Our target is a nuclear transport factor 2 family protein from Bacteroidota, or possibly one domain of it: MYNYLVKKLIKKSFGLVNERRFKELLESAVPNVRHSFAGDHSLGGTRNDRGAFQAWLERLSRVMPKLFIKVNHIVVRGWPGNTLAIVRWTATAILENGDPYLNKGTHFITLKWGKVTEIDVYEDTLAVYNGLEKQFKSGIEEAKAPQIIS

We start from this 73-residue minibinder: SEVEEKLIELILRFLKEEMGEEEAREMLRRMVEDAEENGEVSLREQAEFLVKLFSEMGNDEAERELEEFLDNN

A model of the two together, with the target as the first chain:
């Protein structure tokens, strides 16, 4: 029951990312949400507030405009006051030069009463780095911008 | 506050329907402590989540009454 509800909410959240509905997504996050994305690249680093996290999502959509994230598996542990969700996903895109982009990874999401408090993303960092390099060479300057840190 | 006390009473009533009285009181105690000590999620926000949980459980009365209370207060 509870775990099913959490899985449903998480699937909806990834759907909102795919639809670029970021304001609606952020309603499910606490004001001081922590978001970390692995790797030394423009999408890396750690944000510690909802505004910075939204800015990161908007960057993602600008540097990977055709990105689509598929949720493959969700494991939920805990109780409503302290829940860990582990999400395995794949991501696809067509880059500006026509090359296919493929990534895969895991989200570690901490929730309290349905509000996201922490997100740690461990993705194929080489895939992201190479994809961003190609987007930069195709004219997307933000693909090499400084990390959004807060 | 008087609104918070009424919210607590309403939550307890519907939690008792889904679990035993002892379990419901312990859950509510944890909710209040978490809201007071943690501060990341208020009792109101916890109640908003409970509306979704009662909806998923098919407890239409709990969903409706809790949601109406939150909307009016």
């Amino acid at each position: 029951m509870y775990n099913y509800l959490v899985k449903k909410l998480i699937k909806k959240s990834f759907g909102l990312v795919n639809e670029r509905r970021f304001k609606e997504l952020l309603e499910s996050a606490v004001p001081n949400v922590r978001h970390s994305f692995a790797g030394d690249h423009s999408l890396g680093g750690t944000r510690n507030d909802r505004g910075a996290f939204q800015a990161w999502l908007e960057r993602l959509s600008r540097v990977m405009p055709k990105l689509f994230i598929k949720v493959n598996h969700i494991v939920v542990r805990g109780w409503p006051g302290n829940t860990l969700a582990i999400v395995r996903w794949t991501a696809t895109a067509i880059l500006e030069n026509g090359d296919p982009y493929l990534n895969k990874g895991t989200h570690f999401i901490t929730l309290k009463w349905g509000k996201v408090t922490e997100i740690d993303v461990y993705e194929d960092t080489l895939a992201v780095y190479n994809g961003l390099e190609k987007q930069f060479k195709s004219g997307i300057e933000e693909a090499k911008a400084p990390q959004i840190i807060s | 506050s008087e609104v918070e006390e009424k919210l607590i009473e309403l939550i307890l009533r519907f939690l008792k329907e889904e679990m035993g009285e002892e379990e419901a009181r312990e859950m509510l105690r944890r909710m209040v402590e978490d809201a007071e000590e943690n501060g990341e999620v208020s009792l109101r926000e916890q109640a908003e989540f409970l509306v979704k949980l009662f909806s998923e459980m098919g407890n239409d009365e709990a969903e409706r009454e809790l949601e109406e209370f939150l909307d009016n207060n």

The site on the target combines a helical stretch near the N terminus, including Y2, Y4, L5 and K8, with loop residues W79, P80, W113 and G114 and the strand lysines K112 and K115. It offers aromatic and aliphatic surface alongside positive charge. The binder meets it with its second and third helices and the loop between them. Every structure and outcome here is a model's prediction, and none has been checked by experiment.

We begin with F49M. The binder's F49, on the third helix, lies against target Y2, L5, W113 and G114. The predicted effect is strongly negative. The model cannot place this variant with confidence, and a plausible reason is that flexible methionine replaces a broad, rigid ring poorly. We keep the starting sequence as the working design.

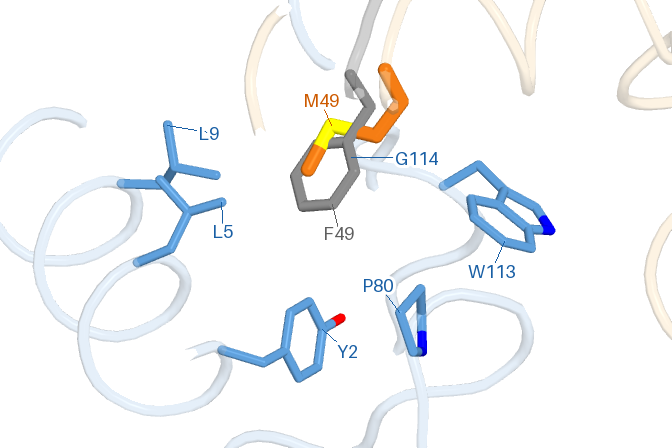
F49M near target Y2, L5, W113 and G114, with the old side chain in gray, the new one in orange and target residues in blue. In every panel, a dashed line is a polar contact in that particular model; the discussion ignores those that don't recur across predictions.

Round two pairs Q46I with K52W on the same helix. Q46 rests on target W113, while K52 only grazes target L5. Predicted binding is essentially unchanged. I46 stays on W113 and W52 settles on L5, but the binder's F49 and L53 lose L5 as other contacts form. This looks like an exchange of contacts with no net gain, and neither mutation is kept.

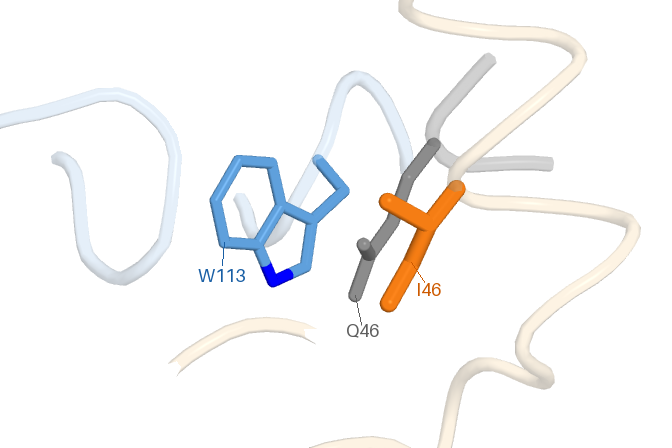
Q46I beside target W113.

Next come Q46E and L50I, where the glutamine contacts target W113 and the leucine, also on the third helix, hardly reaches it. Again the prediction stays about level. E46 adds a hydrogen bond to W113, and I50 remains peripheral. The new bond may only repay the cost of drawing a charge out of water, so the working design stands.

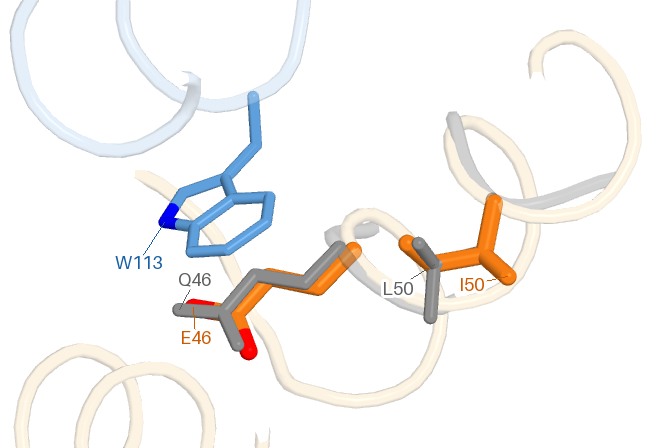
Q46E and L50I beside target W113.

Round four moves to the second helix with M31L, changing a methionine that leans on target W113. This variant is predicted to bind more weakly. It has no reliable pose, so we can only suggest that branched leucine fits against the tryptophan less well than a pliable methionine.

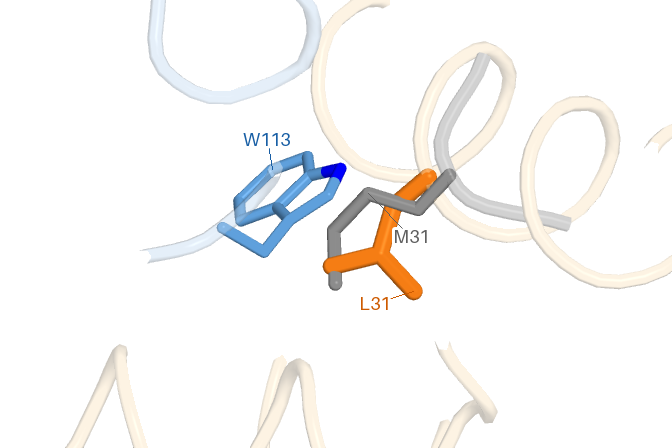
M31L beside target W113.

One turn earlier on that helix, we try M27F. The methionine only brushes target W79 and W113. The result is a better predicted binder. F27 packs against target P80 and W113, although binder E45 loses touch with target K115. A flat aromatic ring suits both proline and tryptophan, and probably fills space that was loosely occupied. M27F enters the working design.

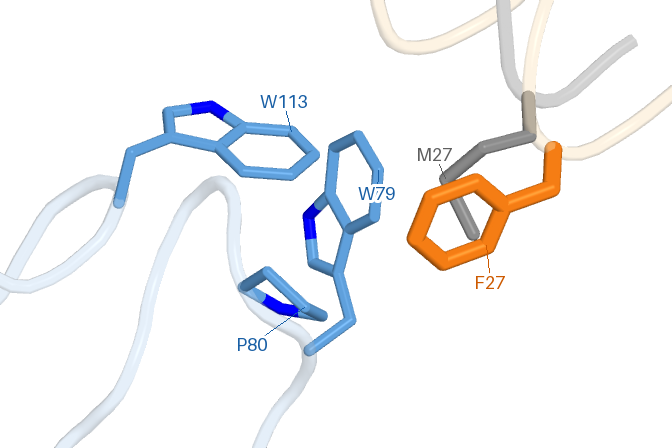
M27F among target W79, P80 and W113.

Round six combines R30D and F49L. R30, on the second helix, lies along target W79, and F49 spans the patch from Y2 to W113. The pair is predicted to bind far more weakly. No dependable pose emerges. Both side chains become shorter and one reverses its charge, so we cannot divide the blame.

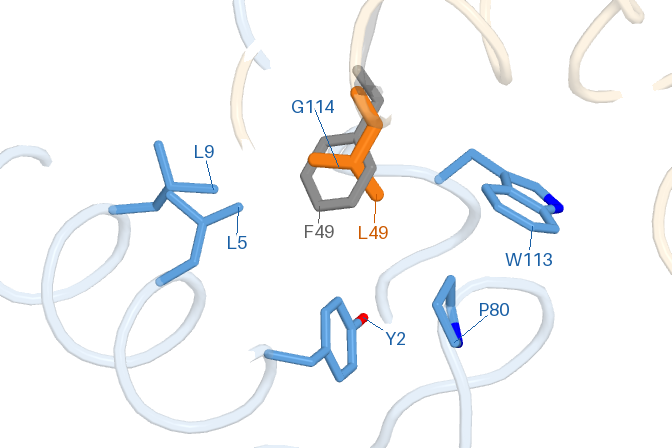
F49L near target Y2, L5, W113 and G114.

Now we take Q46I alone, replacing the glutamine on target W113. The predicted effect is negative. Isoleucine still touches W113, but the binder shifts: F27, M31 and F49 find new contacts around target Y2 and P80, while F27 leaves W113 and binder D34 loses its hydrogen bond to it. The branched side chain may disturb the fit around that tryptophan. Round two differed at both 27 and 52, which may explain its neutral result.

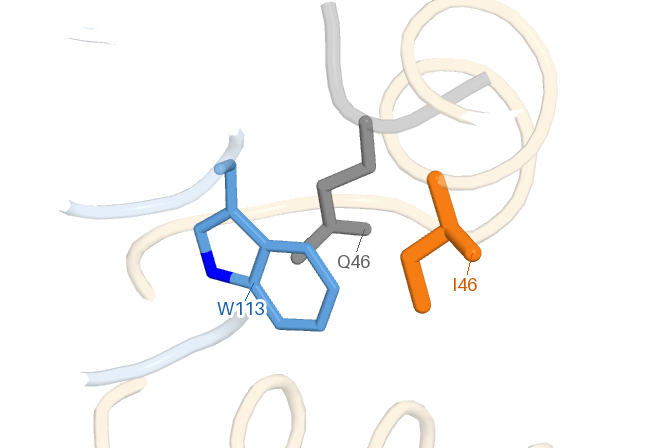
Q46I against target W113.

In round eight, M31W and F49V change two residues that both contact target W113. This is a much poorer predicted binder. Its placement is uncertain, though crowding at 31, a gap at 49, or both could be responsible.

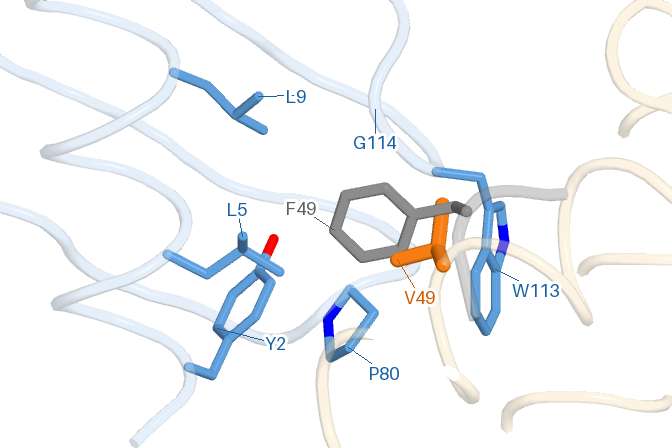
F49V near target Y2, L5, W113 and G114.

We then try F27W with E40K. F27 sits on target P80 and W113, and E40, in the binder's loop, forms a salt bridge with target K112. The model predicts weaker binding. W27 contacts W79 and P80 but not W113, and K40 finds no lasting partner. Either the displaced ring or the lost charge pairing could account for it.

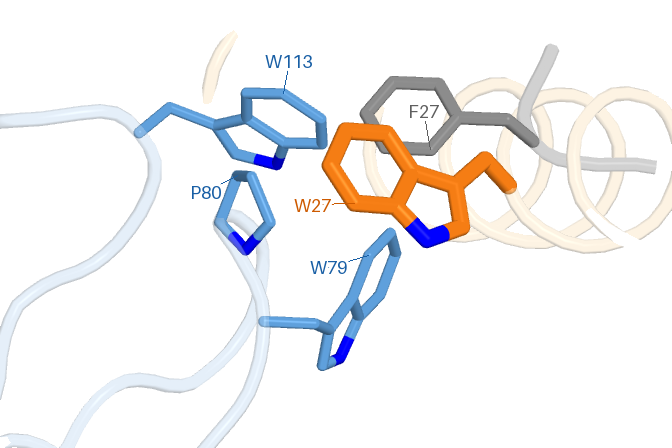
F27W among target W79, P80 and W113.

Round ten brings together R30I and Q46I, whose original side chains rest on target W79 and W113 respectively. The predicted effect is large and negative. The model settles on no trustworthy pose. Q46I was already unfavorable alone, and shortening residue 30 may compound that.

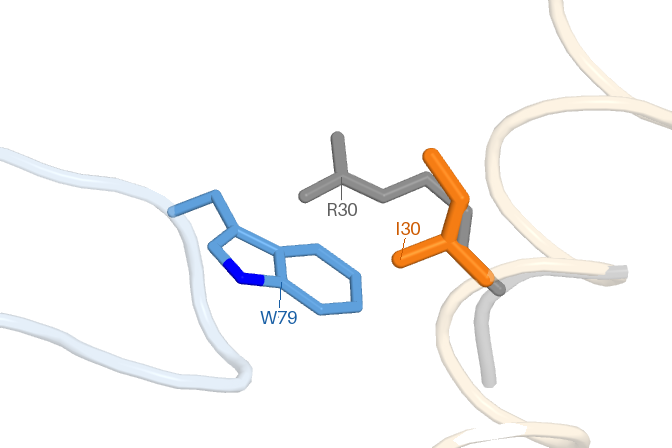
R30I near target W79, with the variant laid onto the earlier design's pose.

Next, M31S and F49E replace the methionine on target W113 and the ring that reaches from there to Y2 and L5. Predicted binding becomes much weaker. The pose is again unresolved. A small polar group and a carboxylate are probably poor partners for this largely nonpolar surface.

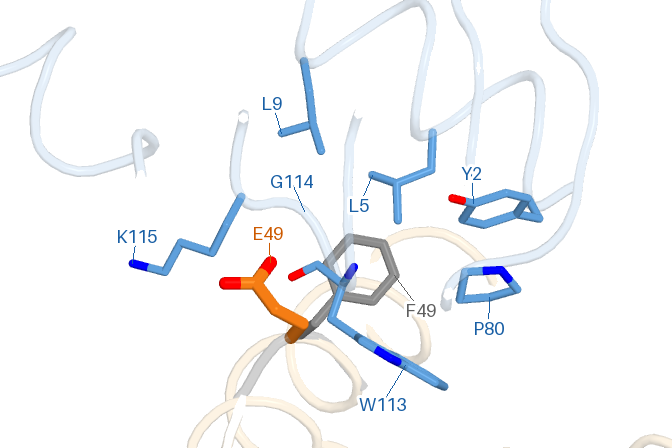
F49E near target Y2, L5, W113 and K115, with the variant laid onto the earlier design's pose.

Round twelve tries F27L and F49V, changing the ring on target P80 and W113 and the ring on Y2, L5, W113 and G114. The variant is predicted to bind much more weakly. We get no convincing placement, perhaps because two smaller aliphatic groups leave too much of the site uncovered.

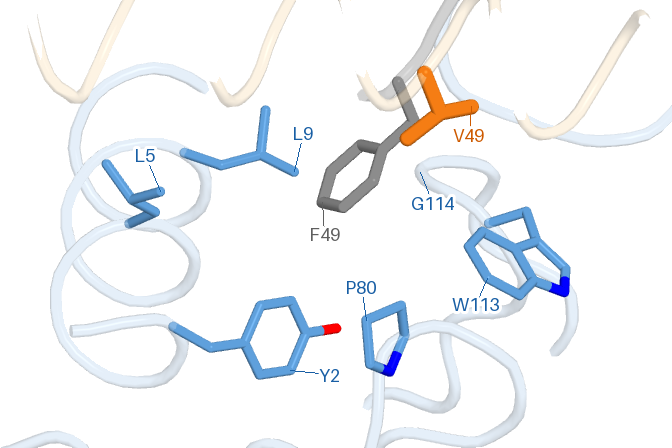
F49V with target Y2, L5, W113 and G114.

Now F49L is made by itself, at that same junction of target helix and loop. It gives a poorer predicted binder. Leucine holds on to W113 but loses Y2, L5 and G114, and new contacts from binder E45 and K52 do not make up for it. Together with F49M, this suggests that hydrophobicity is not enough: the position needs the ring's shape and reach.

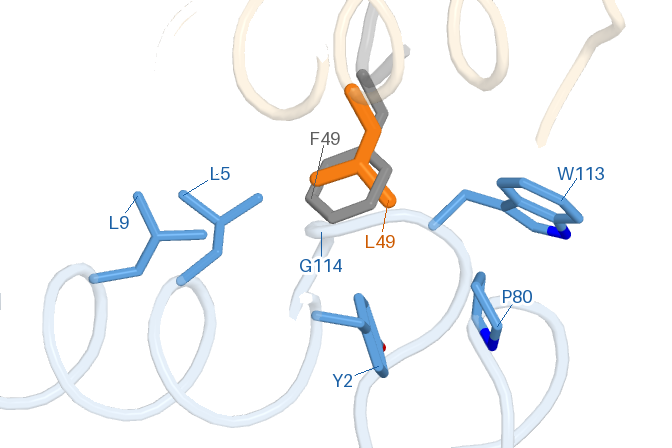
F49L with target Y2, L5, W113 and G114.

Round fourteen, F27Y, adds a hydroxyl to the ring lying on target P80 and W113. The predicted effect is sharply negative. Tyrosine contacts W79 and W113 and gives up P80. The hydroxyl may be hard to accommodate here, though the contact changes alone hardly explain so large a drop.

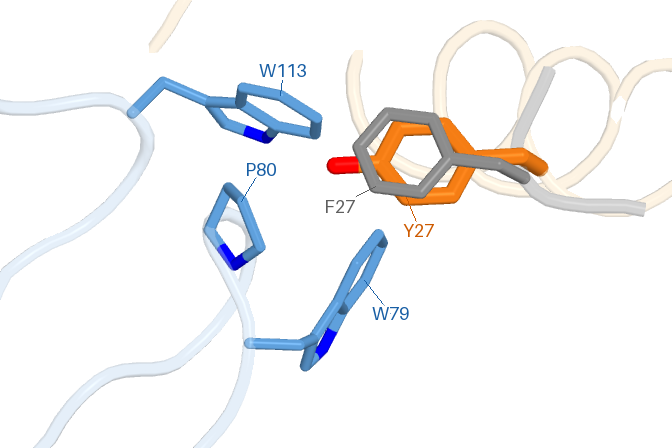
F27Y among target W79, P80 and W113.

We next isolate R30I, replacing the arginine along target W79. This design is predicted to bind more weakly. Isoleucine still touches W79, and binder E45 regains target K115, so lost contacts are not the explanation. Arginine's flat, charged end may favor the tryptophan ring in a way that a hydrocarbon cannot.

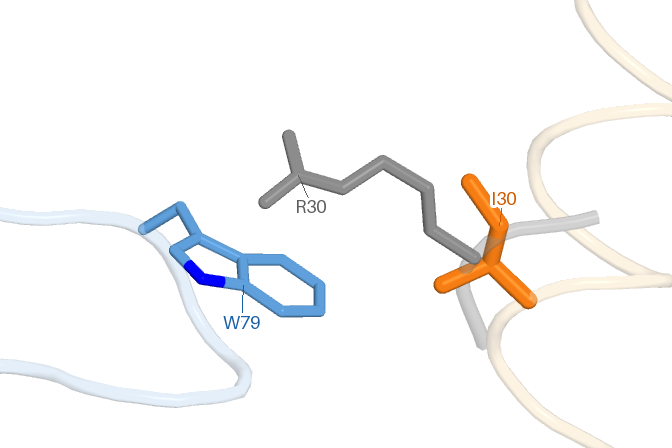
R30I beside target W79.

Round sixteen makes E56K on the third helix, where the glutamate contacts target Y4 and forms a salt bridge with target K8. We get a far poorer predicted binder. K56 touches L5 and brings its positive charge close to K8, while binder M57 loses target M1. Attraction has probably turned into repulsion.

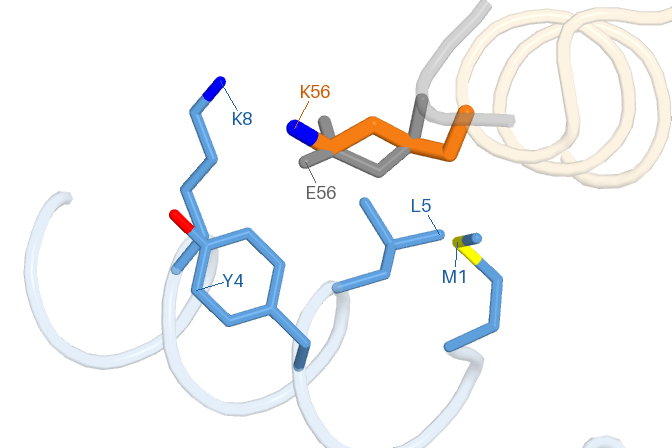
E56K near target M1, Y4, L5 and K8.

Then we combine F27Y and R30M, altering the ring on target P80 and W113 and the arginine on W79. Binding is predicted to be far weaker. The model offers no firm pose. F27Y alone caused a large drop, so this says little about methionine at 30.

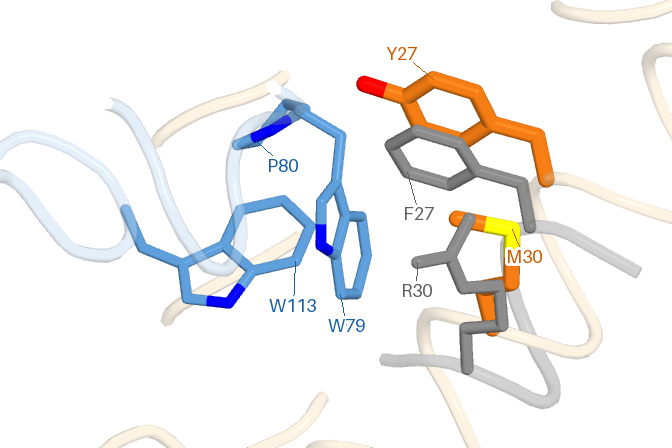
F27Y and R30M near target W79, P80 and W113.

Round eighteen introduces V41I and K52L. V41, in the loop, contacts target K112 and W113, and K52 just skims target L5. This variant is predicted to bind more tightly. I41 packs against W113 and K115, L52 still scarcely meets L5, and the salt bridge from binder E40 to target K112 disappears. Isoleucine may fit the surface better, or leucine may support the helix and remove a charge near a lysine-rich region. We cannot separate their effects, and both join the working design.

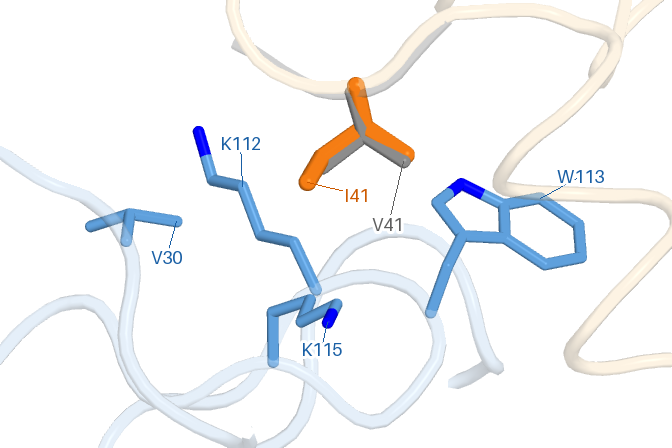
V41I among target V30, K112, W113 and K115.

Round nineteen is D34S, on the second helix, where the aspartate makes a hydrogen bond to target W113. The predicted effect is negative. Serine makes a hydrogen bond to W113 too, so the contacts give no clear reason, although a charged acceptor may form the stronger bond. D34 stays.

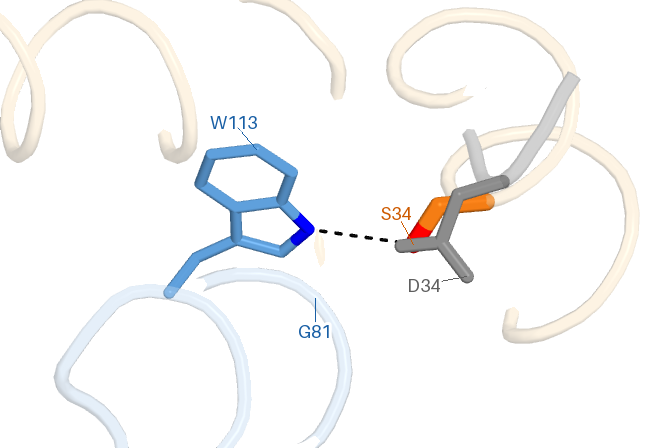
D34S near target G81 and W113.

The best design overall carries M27F, V41I and K52L. It is a far better predicted binder than the start, with a confidently modelled interface: SEVEEKLIELILRFLKEEMGEEEAREFLRRMVEDAEENGEISLREQAEFLVLLFSEMGNDEAERELEEFLDNN

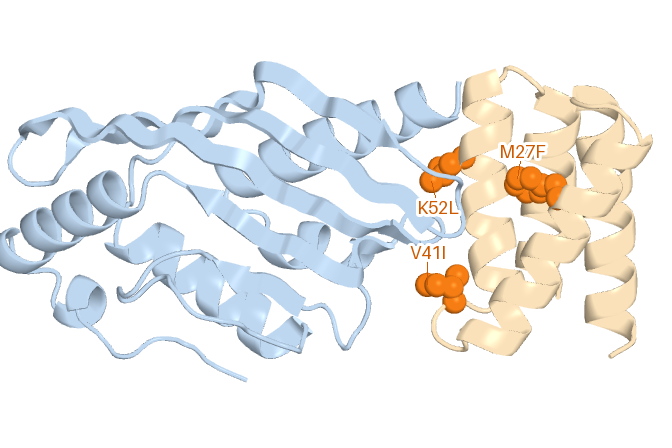
The final complex, with the target in pale blue, the binder in pale orange and side chains that differ from the start as orange spheres.

So what does this target want? The predictions favor a binder that surrounds target W113. Phenylalanine at binder position 49 links that tryptophan to Y2, L5 and G114, and phenylalanine at 27 links it to P80. Around them, the predictions favor methionine at 31, aspartate at 34 and a polar side chain such as glutamine at 46, with isoleucine at 41 and leucine at 52 supported only as a pair. Farther out, binder R30 covers target W79, L53 rests on Y2 and L5, and E56 pairs with K8.

The changes to avoid, on these predictions, are non-aromatic replacements at 49, tyrosine at 27, isoleucine at 30 or 46, leucine at 31, serine at 34, and a positive charge at 56 facing the target's K8.